# Side-chain changes in a minibinder against coronafacic acid synthetase

The site on coronafacic acid synthetase from Actinomycetes poses a mixed chemical problem. Its helices and an adjoining strand present mostly nonpolar side chains, interspersed with polar backbone groups and bordered by charged residues. A binder must cover the former while accommodating the latter.

Target sequence: MPEPIATGVRAPDAPRPAGAQVRYADPAAWLVCDLVGRVLRDWPGDREPVGVLGVSEYATGDTLRRVAAEVVKHAVSPLRFVAASPGTLVGLSCLQFGLHGPSLLLTMPPSDGLPVARVLAGRWLTGAAPAVLLVTHEVDRSGTHRGTCELLEAA

Starting 64-residue minibinder: MEKEILEFAEEYRKKARKAYEKDADETLLEKAGDSAVERLLAAGGTEEDLRKLAELASVFYPRR

Modelled complex:
């Protein structure tokens, strides 16, 4: 079977997906959840030990910007602050899909970080996780989020 | 302010980790976030300090 890969885009104001376990998340986190869900939908393996390794310099920048504006207005939403933490970019997928393997976000442009991430994923595959979701994310000039998710399995 | 931000982030991470262990209980997460933000602002934190706090406050889904 070919190695499953998903790619996609998301507008920053797209609606919260159906079945979401949290009220607020960054658009990047929702995009990653969509991609992970598509890769895992027909995957027959055990999700529990799956690791997630993400690469994004921008990360949760949209939500951080919103929280910063709320500071100026003295109206900071605590849950929006929670969603602004960069780790939620991959952590939301771990929650949504029951992934308890190792997880990490490299706050780097995918062009720089993806080679590093592939090496690290290879190391995880030798023992820490039987499969790794390798995720990239970036935002274009128009504010559209773009990402990829690739499932890597131990040989 | 740097020392204070590290302290606030560690306290947040402890609370947030417990909330995530309870299926990301939003009431517990809201309390954790509110506490972190209130402490930062009471200490005179700026937008830049809030960015640092959010980065240091990252919590991944708990491993078993």
């Amino acid at each position: 079977m070919p190695e499953p890969i998903a790619t996609g885009v998301r507008a920053p104001d797209a609606p919260r997906p159906a079945g979401a376990q949290v009220r607020y998340a960054d658009p990047a986190a929702w995009l990653v959840c969509d991609l992970v869900g598509r890769v895992l939908r027909d995957w027959p393996g055990d999700r529990e030990p799956v690791g997630v390794l993400g690469v994004s310099e921008y990360a949760t920048g949209d939500t951080l910007r919103r929280v910063a504006a709320e500071v100026v207005k003295h109206a900071v939403s605590p849950l929006r602050f929670v969603a602004a933490s960069p780790g939620t970019l991959v952590g939301l997928s771990c929650l949504q899909f029951g992934l308890h393997g190792p997880s990490l976000l490299l706050t780097m442009p995918p062009s720089d970080g993806l080679p590093v991430a592939r090496v690290l994923a290879g190391r995880w595959l030798t023992g820490a996780a039987p499969a790794v979701l390798l995720v990239t994310h970036e935002v274009d000039r128009s504010g559209t989020h773009r990402g990829t998710c690739e499932l890597l399995e131990a040989a | 302010m740097e020392k204070e931000i590290l302290e606030f982030a560690e306290e947040y991470r402890k609370k947030a980790r417990k909330a995530y262990e309870k299926d990301a209980d939003e009431t517990l997460l809201e309390k954790a976030g509110d506490s972190a933000v209130e402490r930062l602002l009471a200490a005179g934190g700026t937008e830049e300090d809030l960015r640092k706090l959010a980065e240091l406050a990252s919590v991944f889904y708990p491993r078993r």

All structures and binding outcomes here come from computed models of the complex, not from measurement. Each design modifies the running best and is compared with it.

## D23G + E55K

Binder Asp23, in a loop, grazes target Leu95, and Glu55, in helix 3, grazes target Pro86. With both replaced, predicted binding is improved, and the pair is carried forward. Gly23 remains marginal, but Lys55 now lies against target Leu64. Binder Arg51 also reaches target Ala68, and binder Arg64 gains a backbone hydrogen bond with target His100. These additions may explain the gain, although neither change is isolated.

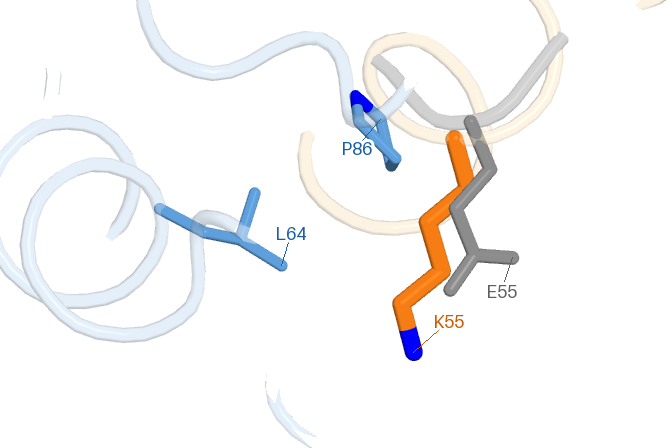
E55K with target Leu64 and Pro86; in close-ups, the old side chain is gray, the new one orange and target residues blue. Throughout, dashed lines are the polar contacts of just the one model drawn; only those that persist from model to model count as bonds in the text.

## D34V + R51M + S58L

Binder Asp34 contacts target Pro78, Arg51 rests on target Leu64 and Ala68, and Ser58 hydrogen-bonds to the backbone of target Gly87. Making all three nonpolar greatly reduces predicted binding. The binder can no longer be placed reliably. Loss of the serine hydroxyl may contribute, but the effects cannot be separated.

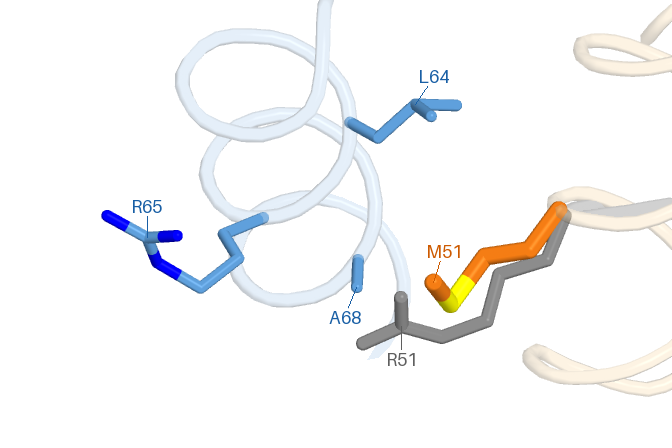
R51M with target Leu64, Arg65 and Ala68.

## A24V + A54M + S58I

Three small binder residues grow: Ala24 on target Leu95, Ala54 on target Phe81, and Ser58 at target Gly87. The combination is expected to hurt severely. No dependable complex emerges, perhaps because the added bulk crowds closely fitted surfaces while isoleucine removes a hydrogen-bonding group.

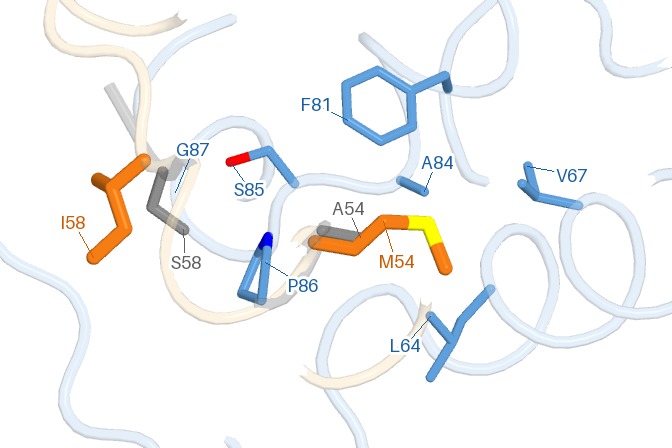
A54M + S58I with target Leu64, Val67, Phe81 and Ala84 through Gly87.

## L40F

Leu40, in binder helix 2, has no consistent contact with the target. Phenylalanine here sharply reduces predicted binding and leaves the binder's placement uncertain. Interface contacts do not explain this; the ring may disturb the binder's own fold.

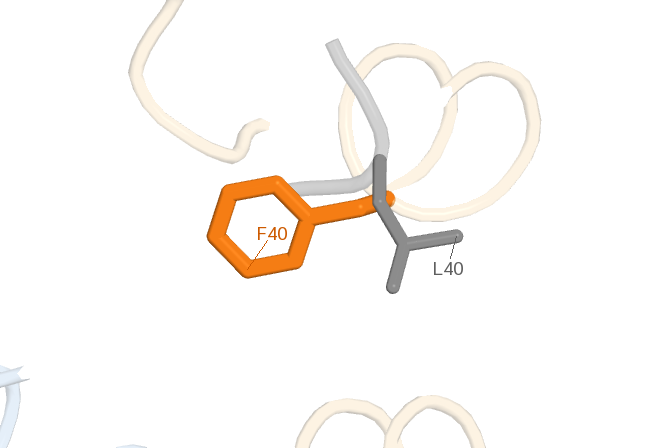
L40F, with no target residue near enough to be drawn.

## L50I

Leu50, in binder helix 3, sits against target Val67, Val71 and Phe81. Its isomer is expected to help, and Ile50 joins the running best. It keeps those partners and adds target Ala68, suggesting that branching nearer the backbone fits this nonpolar patch better at the same volume.

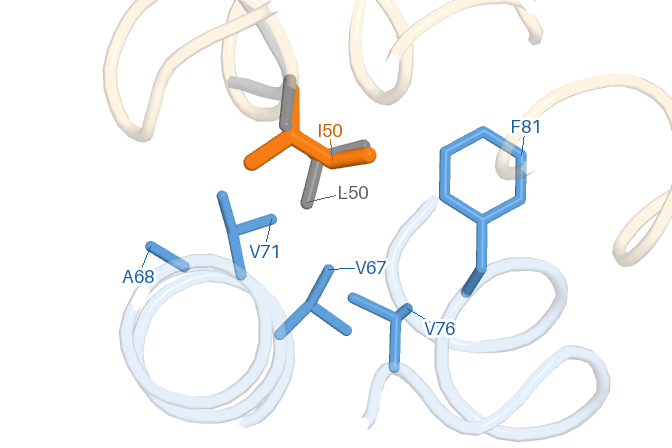
L50I with target Val67, Ala68, Val71, Val76 and Phe81.

## E47Y

Binder Glu47, a helical turn earlier, leans on target Ala68. Predicted binding is much reduced with tyrosine. The model offers no trustworthy arrangement to inspect, but a rigid ring may fit poorly where a flexible polar chain lay.

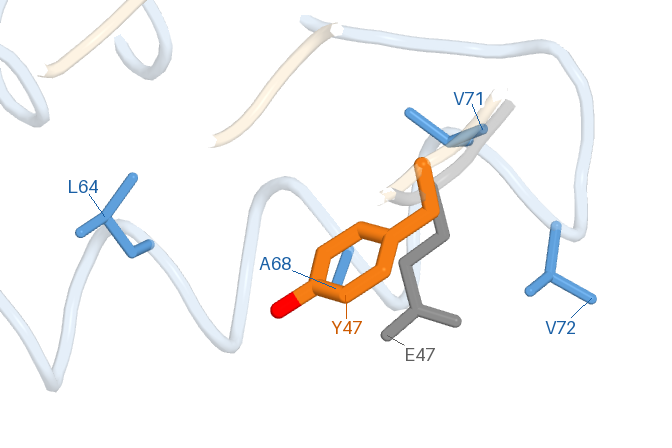
E47Y with target Leu64, Ala68, Val71 and Val72.

## E30A + R64E

Binder Glu30 touches target Pro78 and Leu79. The binder's terminal Arg64 forms a salt bridge with target Glu48 and a backbone hydrogen bond with target His100. Together, the changes cause a large drop in predicted binding. Ala30 retains its partners, whereas Glu64 disengages, and binder Lys55 and Arg63 lose target Leu64 and Pro102, respectively. Repulsion from target Glu48 is a plausible cause, though a cost from E30A cannot be excluded.

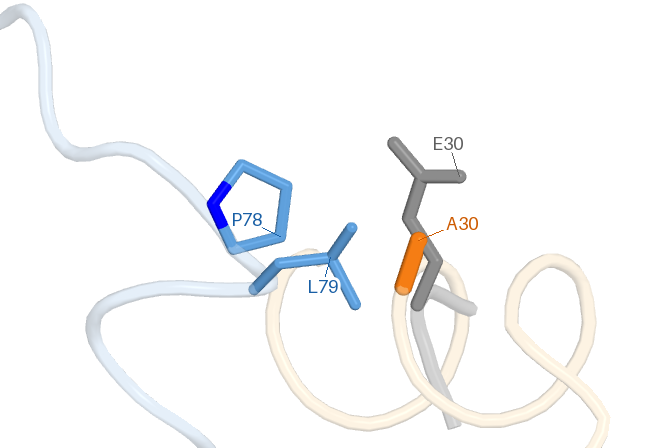
E30A with target Pro78 and Leu79.

## T46Y + F60N + Y61S

Binder Thr46 only skims target Val71. In the binder's tail, Phe60 covers target Gly87, Val90 and strand residues Ser103 to Leu105, while Tyr61 meets target Cys94, Leu95 and His100. Predicted binding is strongly reduced in this design, and no bound arrangement is well defined. Exchanging both rings for small polar groups probably removes much buried surface, although Tyr46 may also contribute.

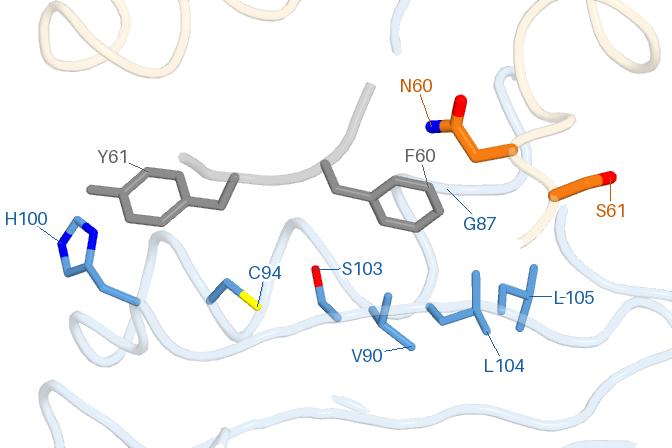
F60N + Y61S superposed on the earlier design's pose, with target Gly87, Val90, Cys94, His100 and Ser103 through Leu105.

## Y61P + R63P

Prolines replace binder Tyr61, on target Cys94, Leu95 and His100, and binder Arg63, on target Pro102. This pair is expected to hurt. Pro61 contacts target Gly91 instead, Pro63 only brushes target His100 and Gly101, and binder Pro62 loses its backbone hydrogen bond to His100. Besides lacking the tyrosine ring, three consecutive prolines may be too stiff to follow the target loop.

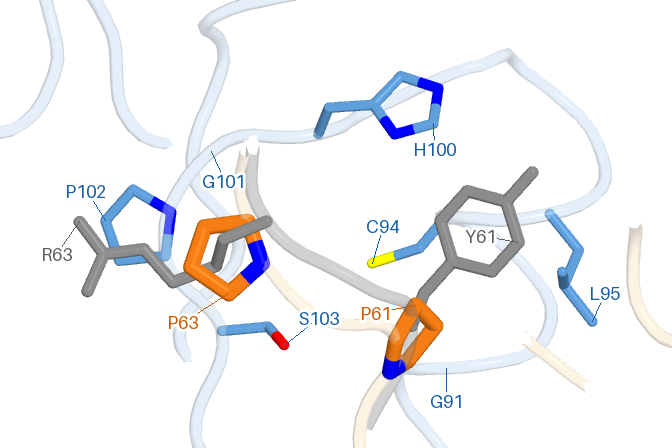
Y61P + R63P with target Gly91, Cys94, Leu95 and His100 through Ser103.

## G33F

Gly33, in binder helix 2, makes glancing contact with target Pro78, Phe81 and Val82. Installing phenylalanine reduces predicted binding by a wide margin. The binder has no reliable position, which suggests that the space over this glycine is too shallow for a ring.

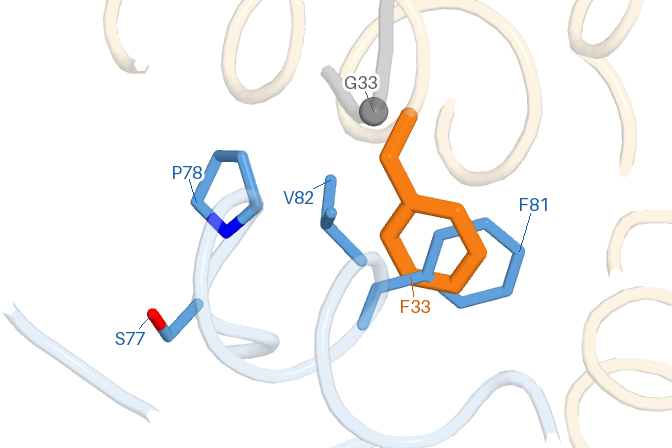
G33F superposed on the earlier design's pose, with target Ser77, Pro78, Phe81 and Val82.

## G33A + D34S + A57S

Binder Gly33 lies near target Pro78, Phe81 and Val82, Asp34 touches Pro78, and Ala57 makes a backbone hydrogen bond to target Ser85. Predicted binding is improved, and all three changes are kept. Ala33 now rests on target Pro78 and Phe81, Ser34 retains Pro78, and Ser57 contacts Phe81. Binder Leu41 gains target Val71, while binder Tyr12 and Ile50 lose target Val82 and Val67, respectively. A methyl group at position 33 may fill the shallow space and steady the helix, but the gain belongs to the set.

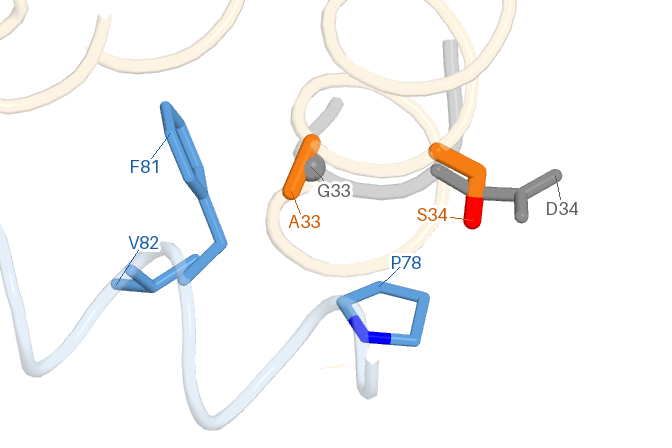
G33A + D34S with target Pro78, Phe81 and Val82.

## S58L

Binder Ser58, hydrogen-bonded to the backbone of target Gly87, now changes alone. Predicted binding is reduced. Leu58 settles against target Pro86, a nonpolar contact that apparently does not repay the lost bond. The same loss may account for part of the larger declines in both earlier designs that replace this serine.

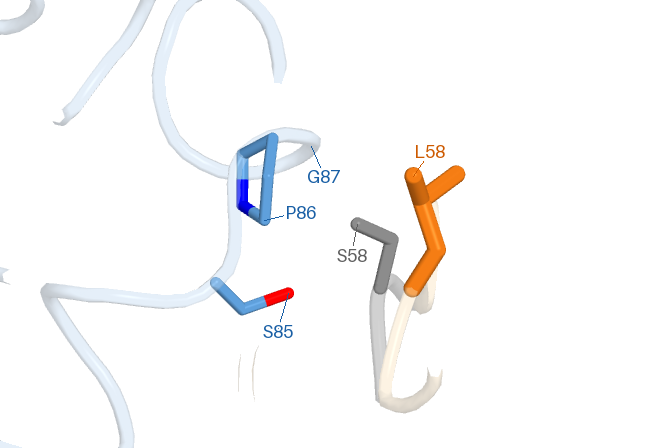
S58L with target Ser85, Pro86 and Gly87.

## E47Q + R51Y + F60V

Binder Glu47 touches target Ala68, Arg51 spans target Leu64 and Ala68, and Phe60 reaches from target Gly87 and Val90 to the strand. These changes are expected to hurt. Gln47 and Tyr51 keep their partners, but Val60 holds only target Ser103, and binder Leu41 loses target Val71. Poorer coverage at position 60 is the likeliest reason, though it is not tested alone.

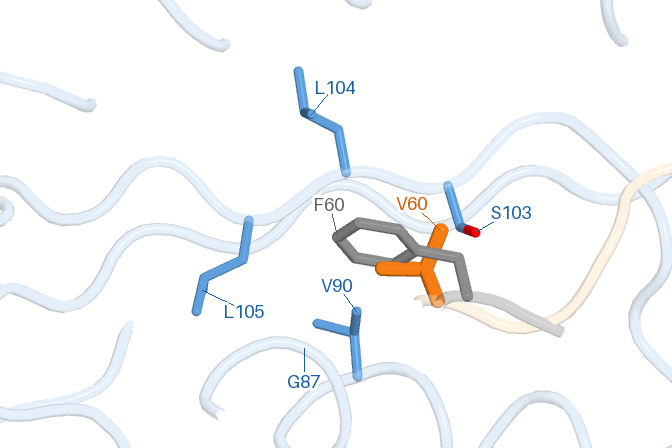
F60V with target Gly87, Val90, Ser103, Leu104 and Leu105.

## Y61K

Lysine replaces binder Tyr61, whose ring lies on target Cys94, Leu95 and His100. A large reduction in predicted binding follows. The binder shifts, Lys61 scarcely reaches target Ser103, binder Phe60 loses target Val90 and Ser103, and binder Leu41 leaves target Val71. A flexible, charged chain seems ill suited to this largely nonpolar patch, and the tyrosine may also help seat its neighbor.

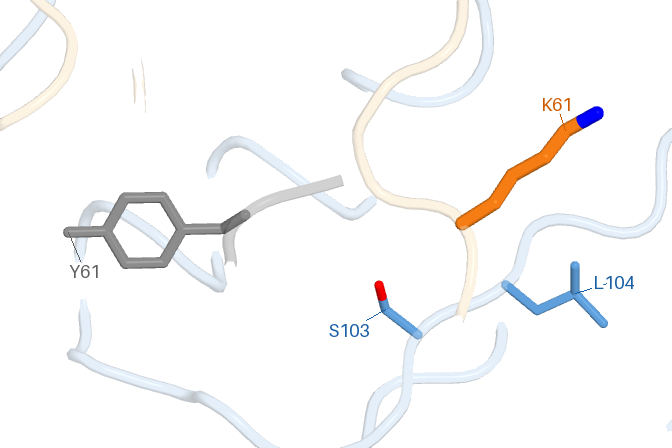
Y61K with target Ser103 and Leu104, the earlier binder superposed on the variant's pose.

## I50A + Y61F

Binder Ile50 contacts target Ala68, Val71 and Phe81, and Tyr61 contacts target Cys94, Leu95 and His100. Trimming both reduces predicted binding. Phe61 preserves the tyrosine's partners, whereas Ala50 keeps only Val71, and binder Ser34 loses target Pro78. This points to an underfilled patch at position 50, without ruling out a role for the tyrosine hydroxyl.

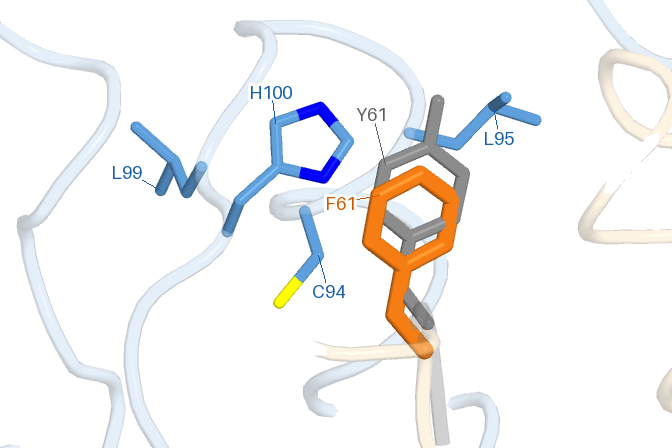
Y61F with target Cys94, Leu95, Leu99 and His100.

## Y20V

Tyr20, in binder helix 1, has only faint contact with target Val82 and Thr88. Valine is expected to hurt greatly. It makes no lasting target contact, and the effects spread: binder Ala33 loses target Phe81, Ile50 trades target Ala68 for Val67, and Pro62 loses its hydrogen bond to target His100. The tyrosine may therefore brace the binder in a shape that aligns other contacts.

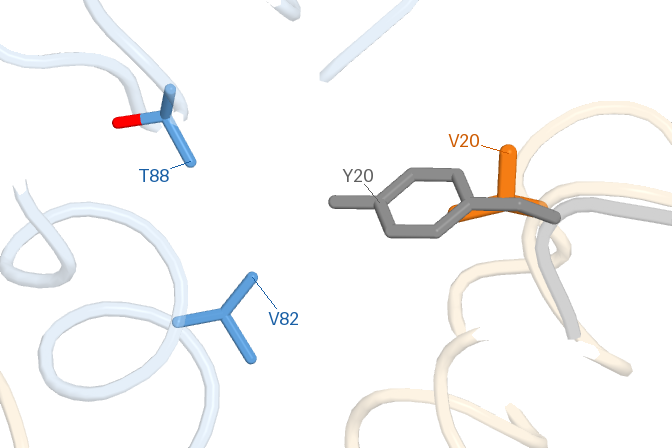
Y20V with target Val82 and Thr88.

## What the predictions favor

The best design overall carries D23G + G33A + D34S + L50I + E55K + A57S. Its predicted binding is greatly improved over the start, and its interface is modelled with confidence.

Final sequence: MEKEILEFAEEYRKKARKAYEKGADETLLEKAASSAVERLLAAGGTEEDIRKLAKLSSVFYPRR

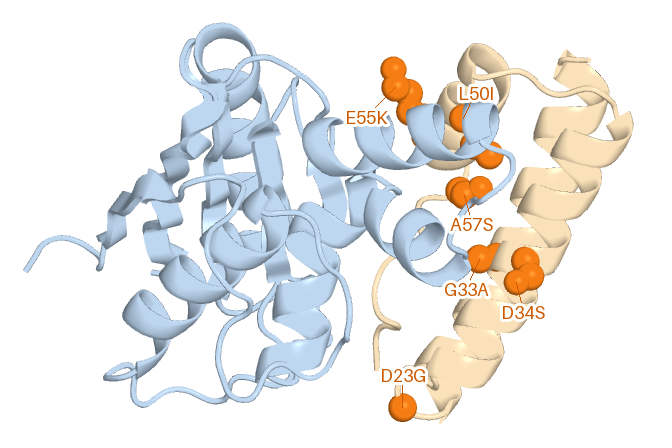
The final complex, with the target pale blue, the binder pale orange and side chains that differ from the start as orange spheres.

The predictions favor a close, mostly nonpolar fit around target Phe81, which is surrounded by binder Tyr12, Ala33, Val37, Ile50, Leu53, Ala54 and Ser57. Isoleucine is preferred to leucine at position 50, and the favored design has small side chains at 33, 34, 54 and 57. Long polar chains at binder positions 47, 51 and 55 cover the target helix bearing Leu64 and Ala68.

In the binder's tail, the models favor a small hydrogen-bonding residue at 58 for the backbone of target Gly87, and aromatic rings at 60 and 61 for the surface around target Val90, Cys94 and the strand. They also favor a backbone able to hydrogen-bond with target His100. Arginine is retained at the terminus near target Glu48, although the final model shows contact without the salt bridge.

The single changes expected to hurt are aromatic rings at binder positions 33, 40 and 47, leucine at 58, lysine at 61 and valine at 20. Combined changes argue, less directly, against shrinking 50 or 60, enlarging 54, adding prolines to the tail or ending it with an acidic residue. Tyr20 and Leu40 are best preserved in these predictions, despite making little or no contact with the target.